A lysine on one helix of the target, a ferritin-like diiron domain-containing protein, stood out in the site, where two light-chain loops of the starting antibody Fv met around it. The complexes described here were computer models, and every binding outcome was predicted from them rather than measured.

Target sequence: MDLNDSNTLQNLKDAFAGESQANRRYLYFAAKADVEGENDVAAVFRSTAEGETGHAHGHLEYMEAIGDPATGLPIGRTSDNLKAAVAGETHEYTDMYPGMAATARDEGFDEIADWFETLAKAERSHANRFQKALDAME

Starting Fv: VH: QVQLVQSGAEVKKPGASVKVSCKAFGYTFTNYKIHWVRQAPGQGLEWVGWIHPNTGNTNYAQKFQGRVTMTRDTSISTAYMELSRLRSDDTAVYYCARGDGTLHKLDIWGQGTMVTVSS VL: DIQMTQSPSSVSASVGDRVTIACRASESILFFLNWYQQRPGKAPQLLIYAANYLHSGVPSRFSGSGSGTDFTLTINSLQPEDFATYYCQQTSNLKATFGGGTKLEIK

Computed backbone of the complex, before any changes:
């Protein structure tokens, strides 16, 4: 069975997303623990987050031959990775965040809608920076 | 196998409406947009719009705004396109196609549905 | 709205020839351009995405190039099955605008 045609590919994507989320959650918890003076606990969160990074990269290595789990574009070489990053950031600022903001506004969460709109602007800046880097390579 | 299967040919009079269905097989229906593209006899491809099955959000070409409605039923993995106030120049083959969220590349196409509008 | 212009509208060629087809956008679409092949009586098929990546199963005689506003599809060493109509599609603005098509006919 080809990995492209498998449930294992979907499991790799889900695991990559889960490990990546856990990494950011644990770093957030570690910062809170330090503010509270729980420095030993903060160290545990940071050490565990470092392990989650390793797991996430391991999953991504298996998917590299298939494509970027976020965009479906080829990845591996820096020029391909830059195109995938530009495509992903462009989707975020043109489609994802504007759509999420519209939904949040319709549901009466105006502060969260404003937050999503602010992030869309930041993602446009990221897309431009990645595009500039891509252009400089050739 | 990943495929899209469309409803059968339709013959309509001017002023009527038509609703074409597109059933998805072999992939997670809610992970991809469904695009509708039409082709009049002897003419090129014309994009009508898309629907995101997960959210129900739509995007229509300006030419069809106000006459087209795209819907879906996620329980049966089926997308629909309804075109109202039909004219003779709406005579075309209507395709559904699966598109990704990032590049909107249309990698799987239905077989097409001929809609004939004649008096 | 972004306008997509293909040229030529038709071209006659022989098996073994090299053919190029052009697509121009009315404003920059970066690399957000896809190419499709449509054989007579069939649904279109994806050939190339993001300007220059081949879709799975597409023969290596097909290639895409360009960015910004000017894009090219090249077919090296035409085969009998390549006589079809080719469409470009821009996708930079959440819409999926097609070019007018280029019909490739046997000479």
């Amino acid at each position: 069975m080809d990995l492209n045609d498998s449930n294992t590919l979907q499991n790799l994507k889900d695991a990559f997303a889960g490990e990546s989320q856990a990494n950011r959650r644990y770093l957030y918890f570690a910062a809170k623990a330090d503010v509270e003076g729980e420095n030993d606990v903060a160290a545990v969160f940071r050490s565990t987050a470092e392990g989650e990074t390793g797991h996430a990269h391991g999953h991504l290595e298996y998917m590299e031959a298939i494509g970027d789990p976020a965009t479906g574009l080829p990845i591996g070489r820096t020029s391909d990775n830059l195109k995938a990053a530009v495509a992903g950031e462009t989707h975020e600022y043109t489609d994802m965040y504007p759509g999420m903001a519209a939904t949040a506004r319709d549901e009466g969460f105006d502060e969260i809608a404003d937050w999503f709109e602010t992030l869309a602007k930041a993602e446009r800046s990221h897309a431009n920076r990645f595009q500039k880097a891509l252009d400089a390579m050739e | 196998q990943v495929q899209l299967v469309q409803s059968g040919a339709e013959v309509k009079k001017p002023g009527a409406s038509v609703k074409v269905s597109c059933k998805a097989f072999g992939y997670t229906f809610t992970n991809y947009k469904i695009h509708w593209v039409r082709q009049a006899p002897g003419q090129g491809l014309e994009w009508v719009g898309w629907i995101h099955p997960n959210t129900g959000n739509t995007n229509y070409a300006q030419k069809f705004q106000g006459r087209v409605t795209m819907t879906r039923d996620t329980s049966i993995s089926t997308a629909y396109m309804e075109l109202s106030r039909l004219r003779s120049d709406d005579t075309a083959v209507y395709y559904c196609a699966r598109g990704d969220g990032t590049l909107h590349k249309l990698d799987i196409w239905g077989q097409g549905t001929m809609v004939t509008v004649s008096s | 709205d972004i306008q997509m212009t293909q040229s030529p509208s038709s071209v006659s060629a022989s098996v073994g020839d090299r053919v190029t087809i052009a697509c121009r956008a009315s404003e920059s679409i970066l690399f957000f351009l896809n190419w499709y092949q449509q054989r007579p009586g069939k649904a279109p098929q994806l050939l190339i995405y993001a300007a220059n990546y081949l879709h799975s199963g597409v023969p290596s005689r097909f290639s895409g190039s360009g960015s910004g506003t000017d894009f090219t599809l090249t077919i090296n060493s035409l085969q009998p099955e390549d006589f079809a109509t080719y469409y470009c599609q821009q996708t930079s603005n959440l819409k999926a605008t097609f070019g007018g098509g280029t019909k490739l006919e046997i000479k």

Antibody residues are marked HC (heavy chain) or LC (light chain), and unmarked residues belong to the target. Numbering runs sequentially along each chain. Each mutant was built on, and compared with, the best design so far, called the template.

The first mutant combined HC D100N with LC Y49F. HC Asp100 had grazed Thr71, while the framework residue LC Tyr49 had rested against Pro74 in the same target loop. Predicted binding was weaker. The complex could not be modeled reliably, so neither the lost charge nor the lost hydroxyl could be singled out.

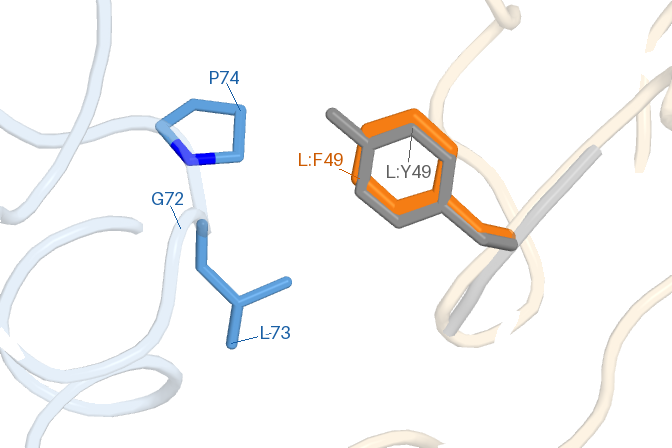
LC Y49F beside Gly72, Leu73 and Pro74, with the old side chain gray, the new one orange and target residues blue. In every panel, a dashed line is a polar contact in that particular model; the discussion ignores those that don't recur across predictions.

HC G101R gave a side chain to a CDR-H3 glycine whose backbone hydrogen-bonded to His91. Predicted binding strengthened, and the mutant became the template. Arginine made the same backbone bond, so the contacts did not explain the gain; replacing a flexible glycine may have steadied the loop.

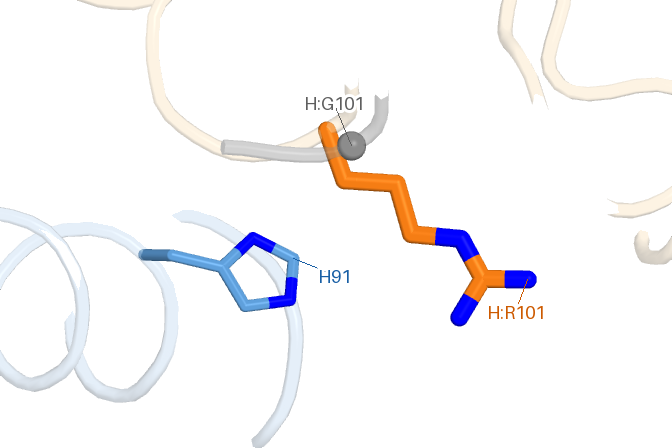
HC G101R beside His91.

LC Y53L replaced a CDR-L2 tyrosine that lay against Leu73, Pro74 and Lys83 and hydrogen-bonded to Asp80. Predicted binding was far weaker. No dependable pose emerged, but leucine presumably lacked both the reach and the hydroxyl needed to span the target's loop and helix.

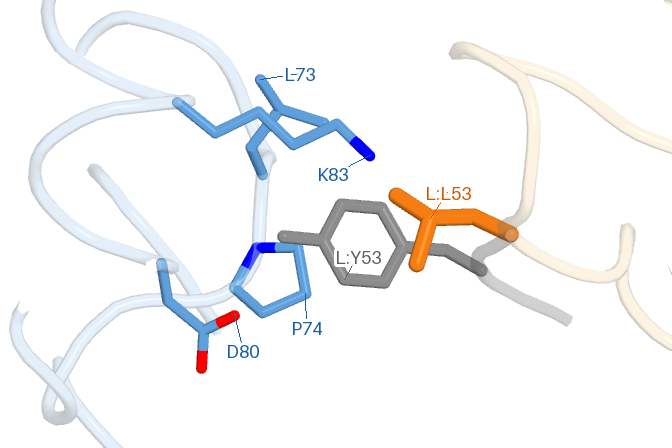
LC Y53L with Leu73, Pro74, Asp80 and Lys83.

HC T102I altered a CDR-H3 threonine that touched Thr71 and His91 in the template. The result was stronger predicted binding, and the mutation was kept. Isoleucine retained both neighbors and also reached Ala87, suggesting that a larger, less polar side chain filled this space better.

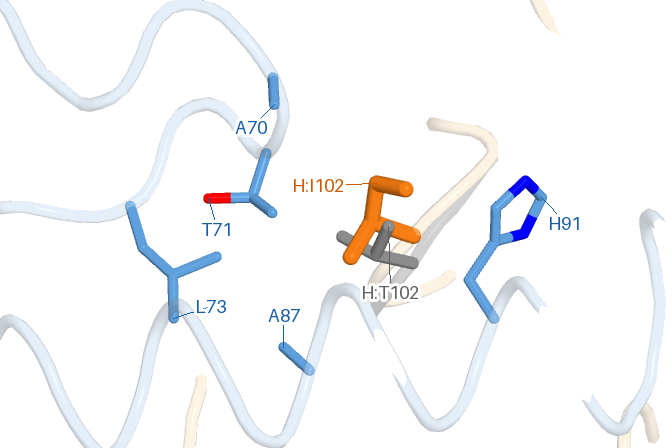
HC T102I with Ala70, Thr71, Leu73, Ala87 and His91.

In CDR-H1, HC K33Y removed a lysine that formed a salt bridge with Asp95. Predicted binding was essentially unchanged, and the template stood. Tyrosine hydrogen-bonded to Asp95, while HC Arg101 gained hydrogen bonds to His91 and the Ala70 backbone. Together these may have offset the lost ion pair.

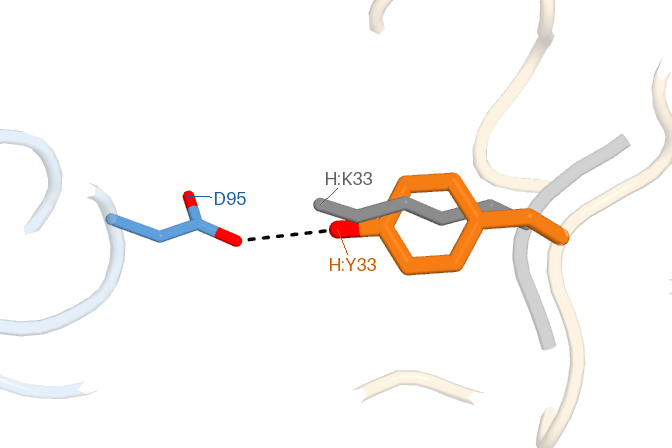
HC K33Y beside Asp95.

LC Y53N put a small amide in place of the tyrosine that contacted Leu73, Pro74, Asp80 and Lys83. Predicted binding weakened sharply. Asparagine touched only Pro74, and LC Leu94 lost its contact with Thr94. Polarity alone apparently could not substitute for a ring long enough to carry a hydroxyl to Asp80.

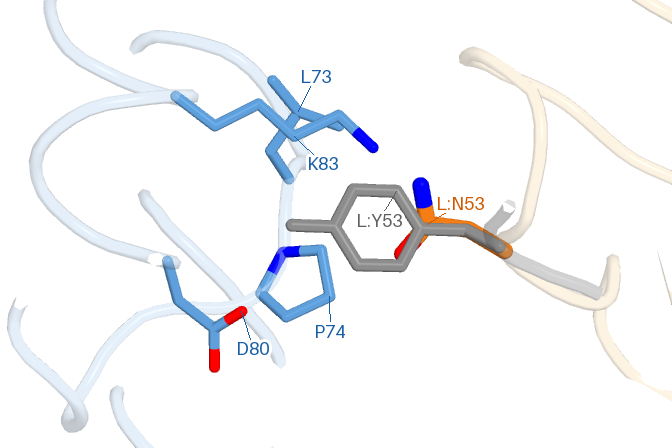
LC Y53N with Leu73, Pro74, Asp80 and Lys83.

LC L30V shortened a CDR-L1 leucine that leaned on Gln131. Predicted binding stayed about level, and the template kept leucine. Valine still met Gln131, so this contact seemed tolerant of a smaller side chain.

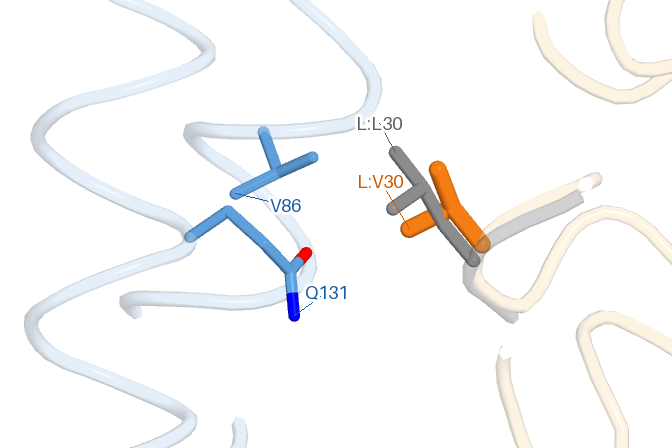
LC L30V near Val86 and Gln131.

LC L94F enlarged the CDR-L3 leucine seated against Thr94 and Asp95. This mutant was predicted to bind far more weakly. Phenylalanine kept Thr94 but lost Asp95, and LC Phe31 parted from Ala87. The rigid ring probably fitted poorly and shifted the neighboring interface.

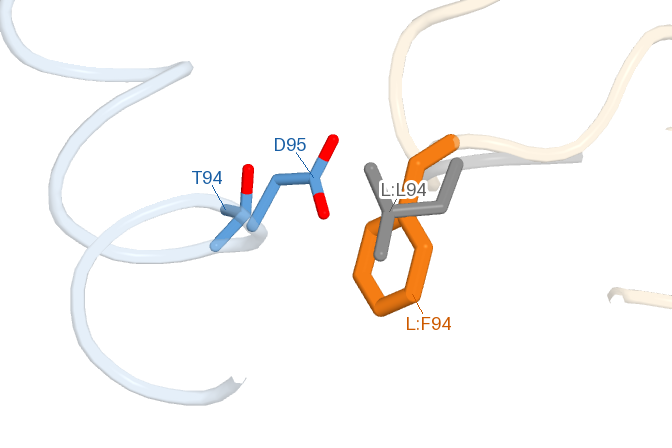
LC L94F beside Thr94 and Asp95.

HC K105P changed a CDR-H3 lysine with no persistent target contact. Weaker predicted binding followed. Proline made no lasting contact either, but LC Tyr49 gained Leu73 and LC Phe31 lost Ala87. By restricting the backbone, proline may have altered how the Fv sat on the target.

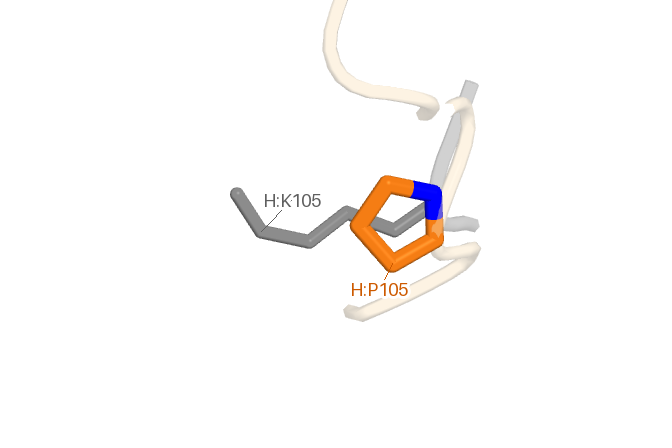
HC K105P, with no target residue near enough to draw.

LC L30D, Y49S and L94Y were introduced together. The original residues had, respectively, touched Gln131, brushed Pro74, and rested on Thr94 and Asp95. Predicted binding was much weaker, and the mutant could not be placed with confidence. An aromatic ring at LC position 94 was a plausible cause, given LC L94F, but the other mutations could have contributed.

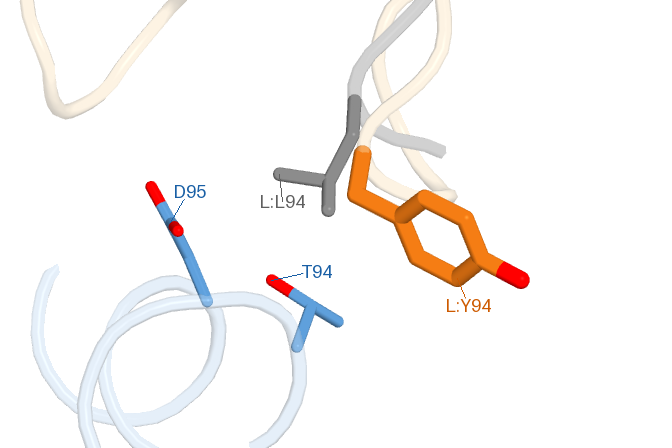
LC L94Y beside Thr94 and Asp95.

Another mutant combined LC F31Q, F32Y and Y53Q. LC Phe31 had covered Lys83, Val86, Ala87 and Leu134; LC Phe32 had met Ala87 and Thr90; and LC Tyr53 had engaged Leu73, Pro74, Asp80 and Lys83. Binding was computed to be far weaker, with no trustworthy pose. Setting more polar groups against this largely nonpolar surface was probably costly, although the individual effects could not be separated.

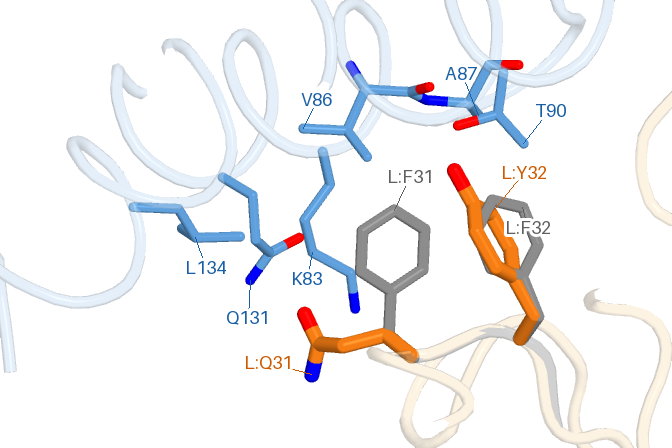
LC F31Q and F32Y, overlaid on the template's pose, with Lys83, Val86, Ala87, Thr90, Gln131 and Leu134.

HC R101V was paired with LC L30Q. The arginine had bonded to His91 through its backbone, and the leucine had lain against Gln131. Predicted binding grew stronger, and both mutations entered the template. Valine kept the backbone bond and also packed against His91, while glutamine kept the Gln131 contact and added a hydrogen bond to it. Either the compact nonpolar contact or the pairing of amides, or both, could have helped.

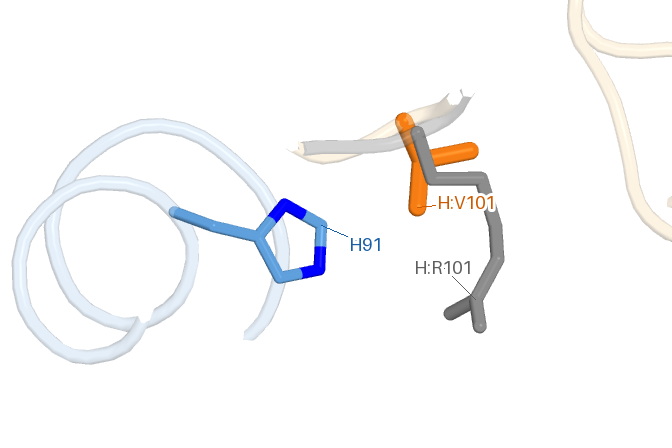
HC R101V beside His91.

HC N54K placed a positive charge in CDR-H2, where asparagine had made no stable contact with the target. It made little difference to predicted binding and was not retained. Lysine also found no steady partner, probably because it lay too far from the target.

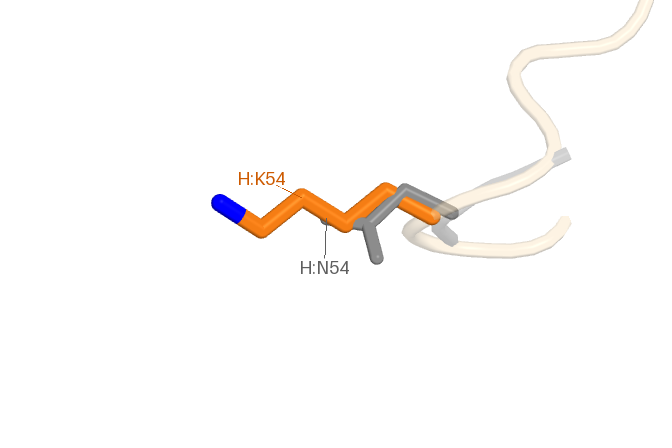
HC N54K, with no target residue within drawing range.

HC V101S and LC Y53N replaced the valine on His91 and the tyrosine that now lay against Pro74, Asp80 and Lys83, still hydrogen-bonded to Asp80. Predicted binding became far weaker. Serine kept only the backbone bond and asparagine only Pro74, although LC Tyr49 picked up Leu73. LC Y53N had been very costly alone and likely accounted for much of the loss, leaving the effect of serine uncertain.

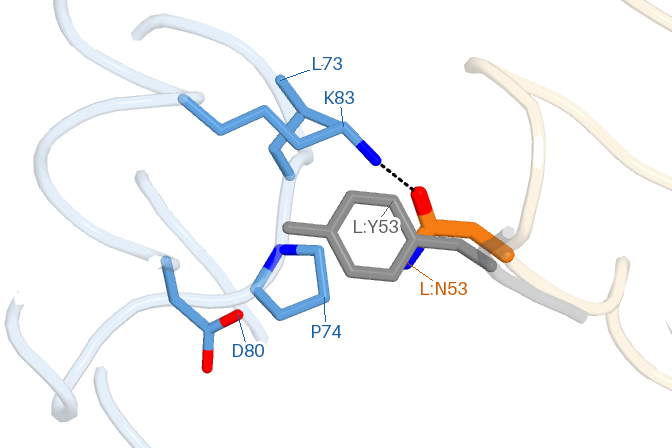
LC Y53N in the double mutant, with Leu73, Pro74, Asp80 and Lys83.

HC I102Y, HC L103M and LC Y49W came as a set. The isoleucine had contacted Thr71, Ala87 and His91, the leucine had sat on Leu73, and the tyrosine had only skimmed Pro74. Stronger predicted binding made this the template. HC Tyr102 kept isoleucine's partners, added Ala70 and Gly88, and hydrogen-bonded to the Ala70 backbone. LC Trp49 covered Leu73 and Pro74, whereas HC Met103 merely grazed Leu73 and Ala87, and LC Phe31 and LC Phe32 both lost Ala87. The broader aromatic surfaces probably outweighed these losses, though no single mutation could be credited.

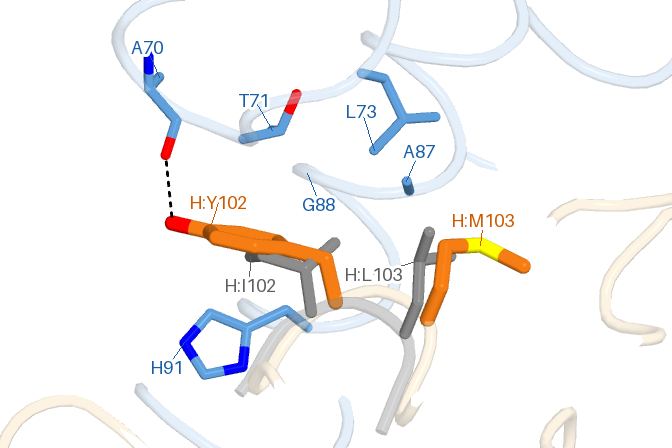
HC I102Y and L103M with Ala70, Thr71, Leu73, Ala87, Gly88 and His91.

LC N52R exchanged a CDR-L2 asparagine that hydrogen-bonded to Lys83. Predicted binding weakened greatly. Arginine brought its positive charge close to that of Lys83, and the backbone hydrogen bond from LC Ala50 to the lysine also disappeared. Repulsion likely disrupted the arrangement that had held the lysine.

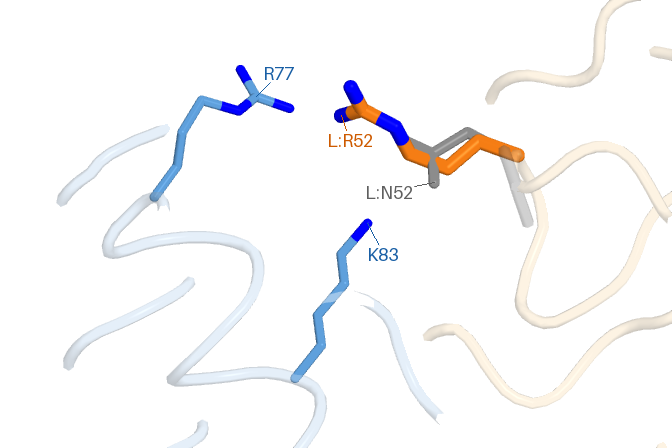
LC N52R near Arg77 and Lys83.

HC Y102L removed the ring that touched Ala70, Thr71, Ala87, Gly88 and His91, along with its hydrogen bond to the Ala70 backbone. Far weaker binding was predicted. Leucine reached only Thr71, Ala87 and His91; HC Val101 also lost its packing against His91, and LC Phe32 its contact with Val86. This single change suggested that tyrosine both filled the site and supported nearby contacts.

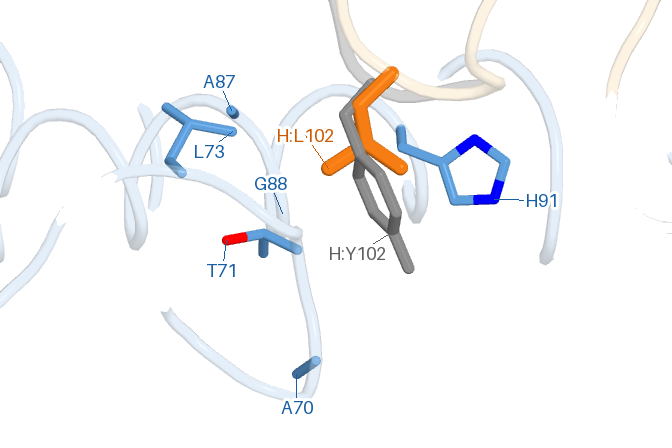
HC Y102L with Ala70, Thr71, Leu73, Ala87, Gly88 and His91.

The best design overall carried HC G101V, T102Y and L103M with LC L30Q and Y49W. Its interface was modeled with confidence, and its predicted binding was far stronger than that of the starting Fv.

Final Fv: VH: QVQLVQSGAEVKKPGASVKVSCKAFGYTFTNYKIHWVRQAPGQGLEWVGWIHPNTGNTNYAQKFQGRVTMTRDTSISTAYMELSRLRSDDTAVYYCARGDVYMHKLDIWGQGTMVTVSS VL: DIQMTQSPSSVSASVGDRVTIACRASESIQFFLNWYQQRPGKAPQLLIWAANYLHSGVPSRFSGSGSGTDFTLTINSLQPEDFATYYCQQTSNLKATFGGGTKLEIK

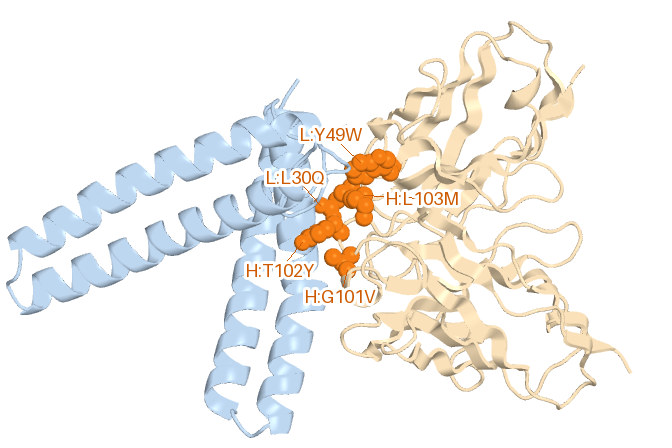
The final complex, with the target pale blue, the Fv pale orange and side chains that differ from the start as orange spheres.

The predictions favored a binder that bridged the target's loop and helix with tyrosines: HC Tyr102 between Ala70 and His91, and LC Tyr53 between Pro74 and Asp80. They also favored neutral hydrogen-bond acceptors for Lys83, supplied by LC Asn52 and the LC Ala50 backbone, and leucine at LC position 94. LC Phe31 and LC Phe32 covered the helix around Val86, although they were changed only in combination. The same caution applied to the preference for valine at HC 101, glutamine at LC 30 and tryptophan at LC 49. Asp95 accepted either lysine or tyrosine at HC 33. The changes to avoid, by these predictions, were smaller side chains in place of HC Tyr102 or LC Tyr53, a positive charge beside Lys83, an aromatic ring at LC 94 and proline at HC 105.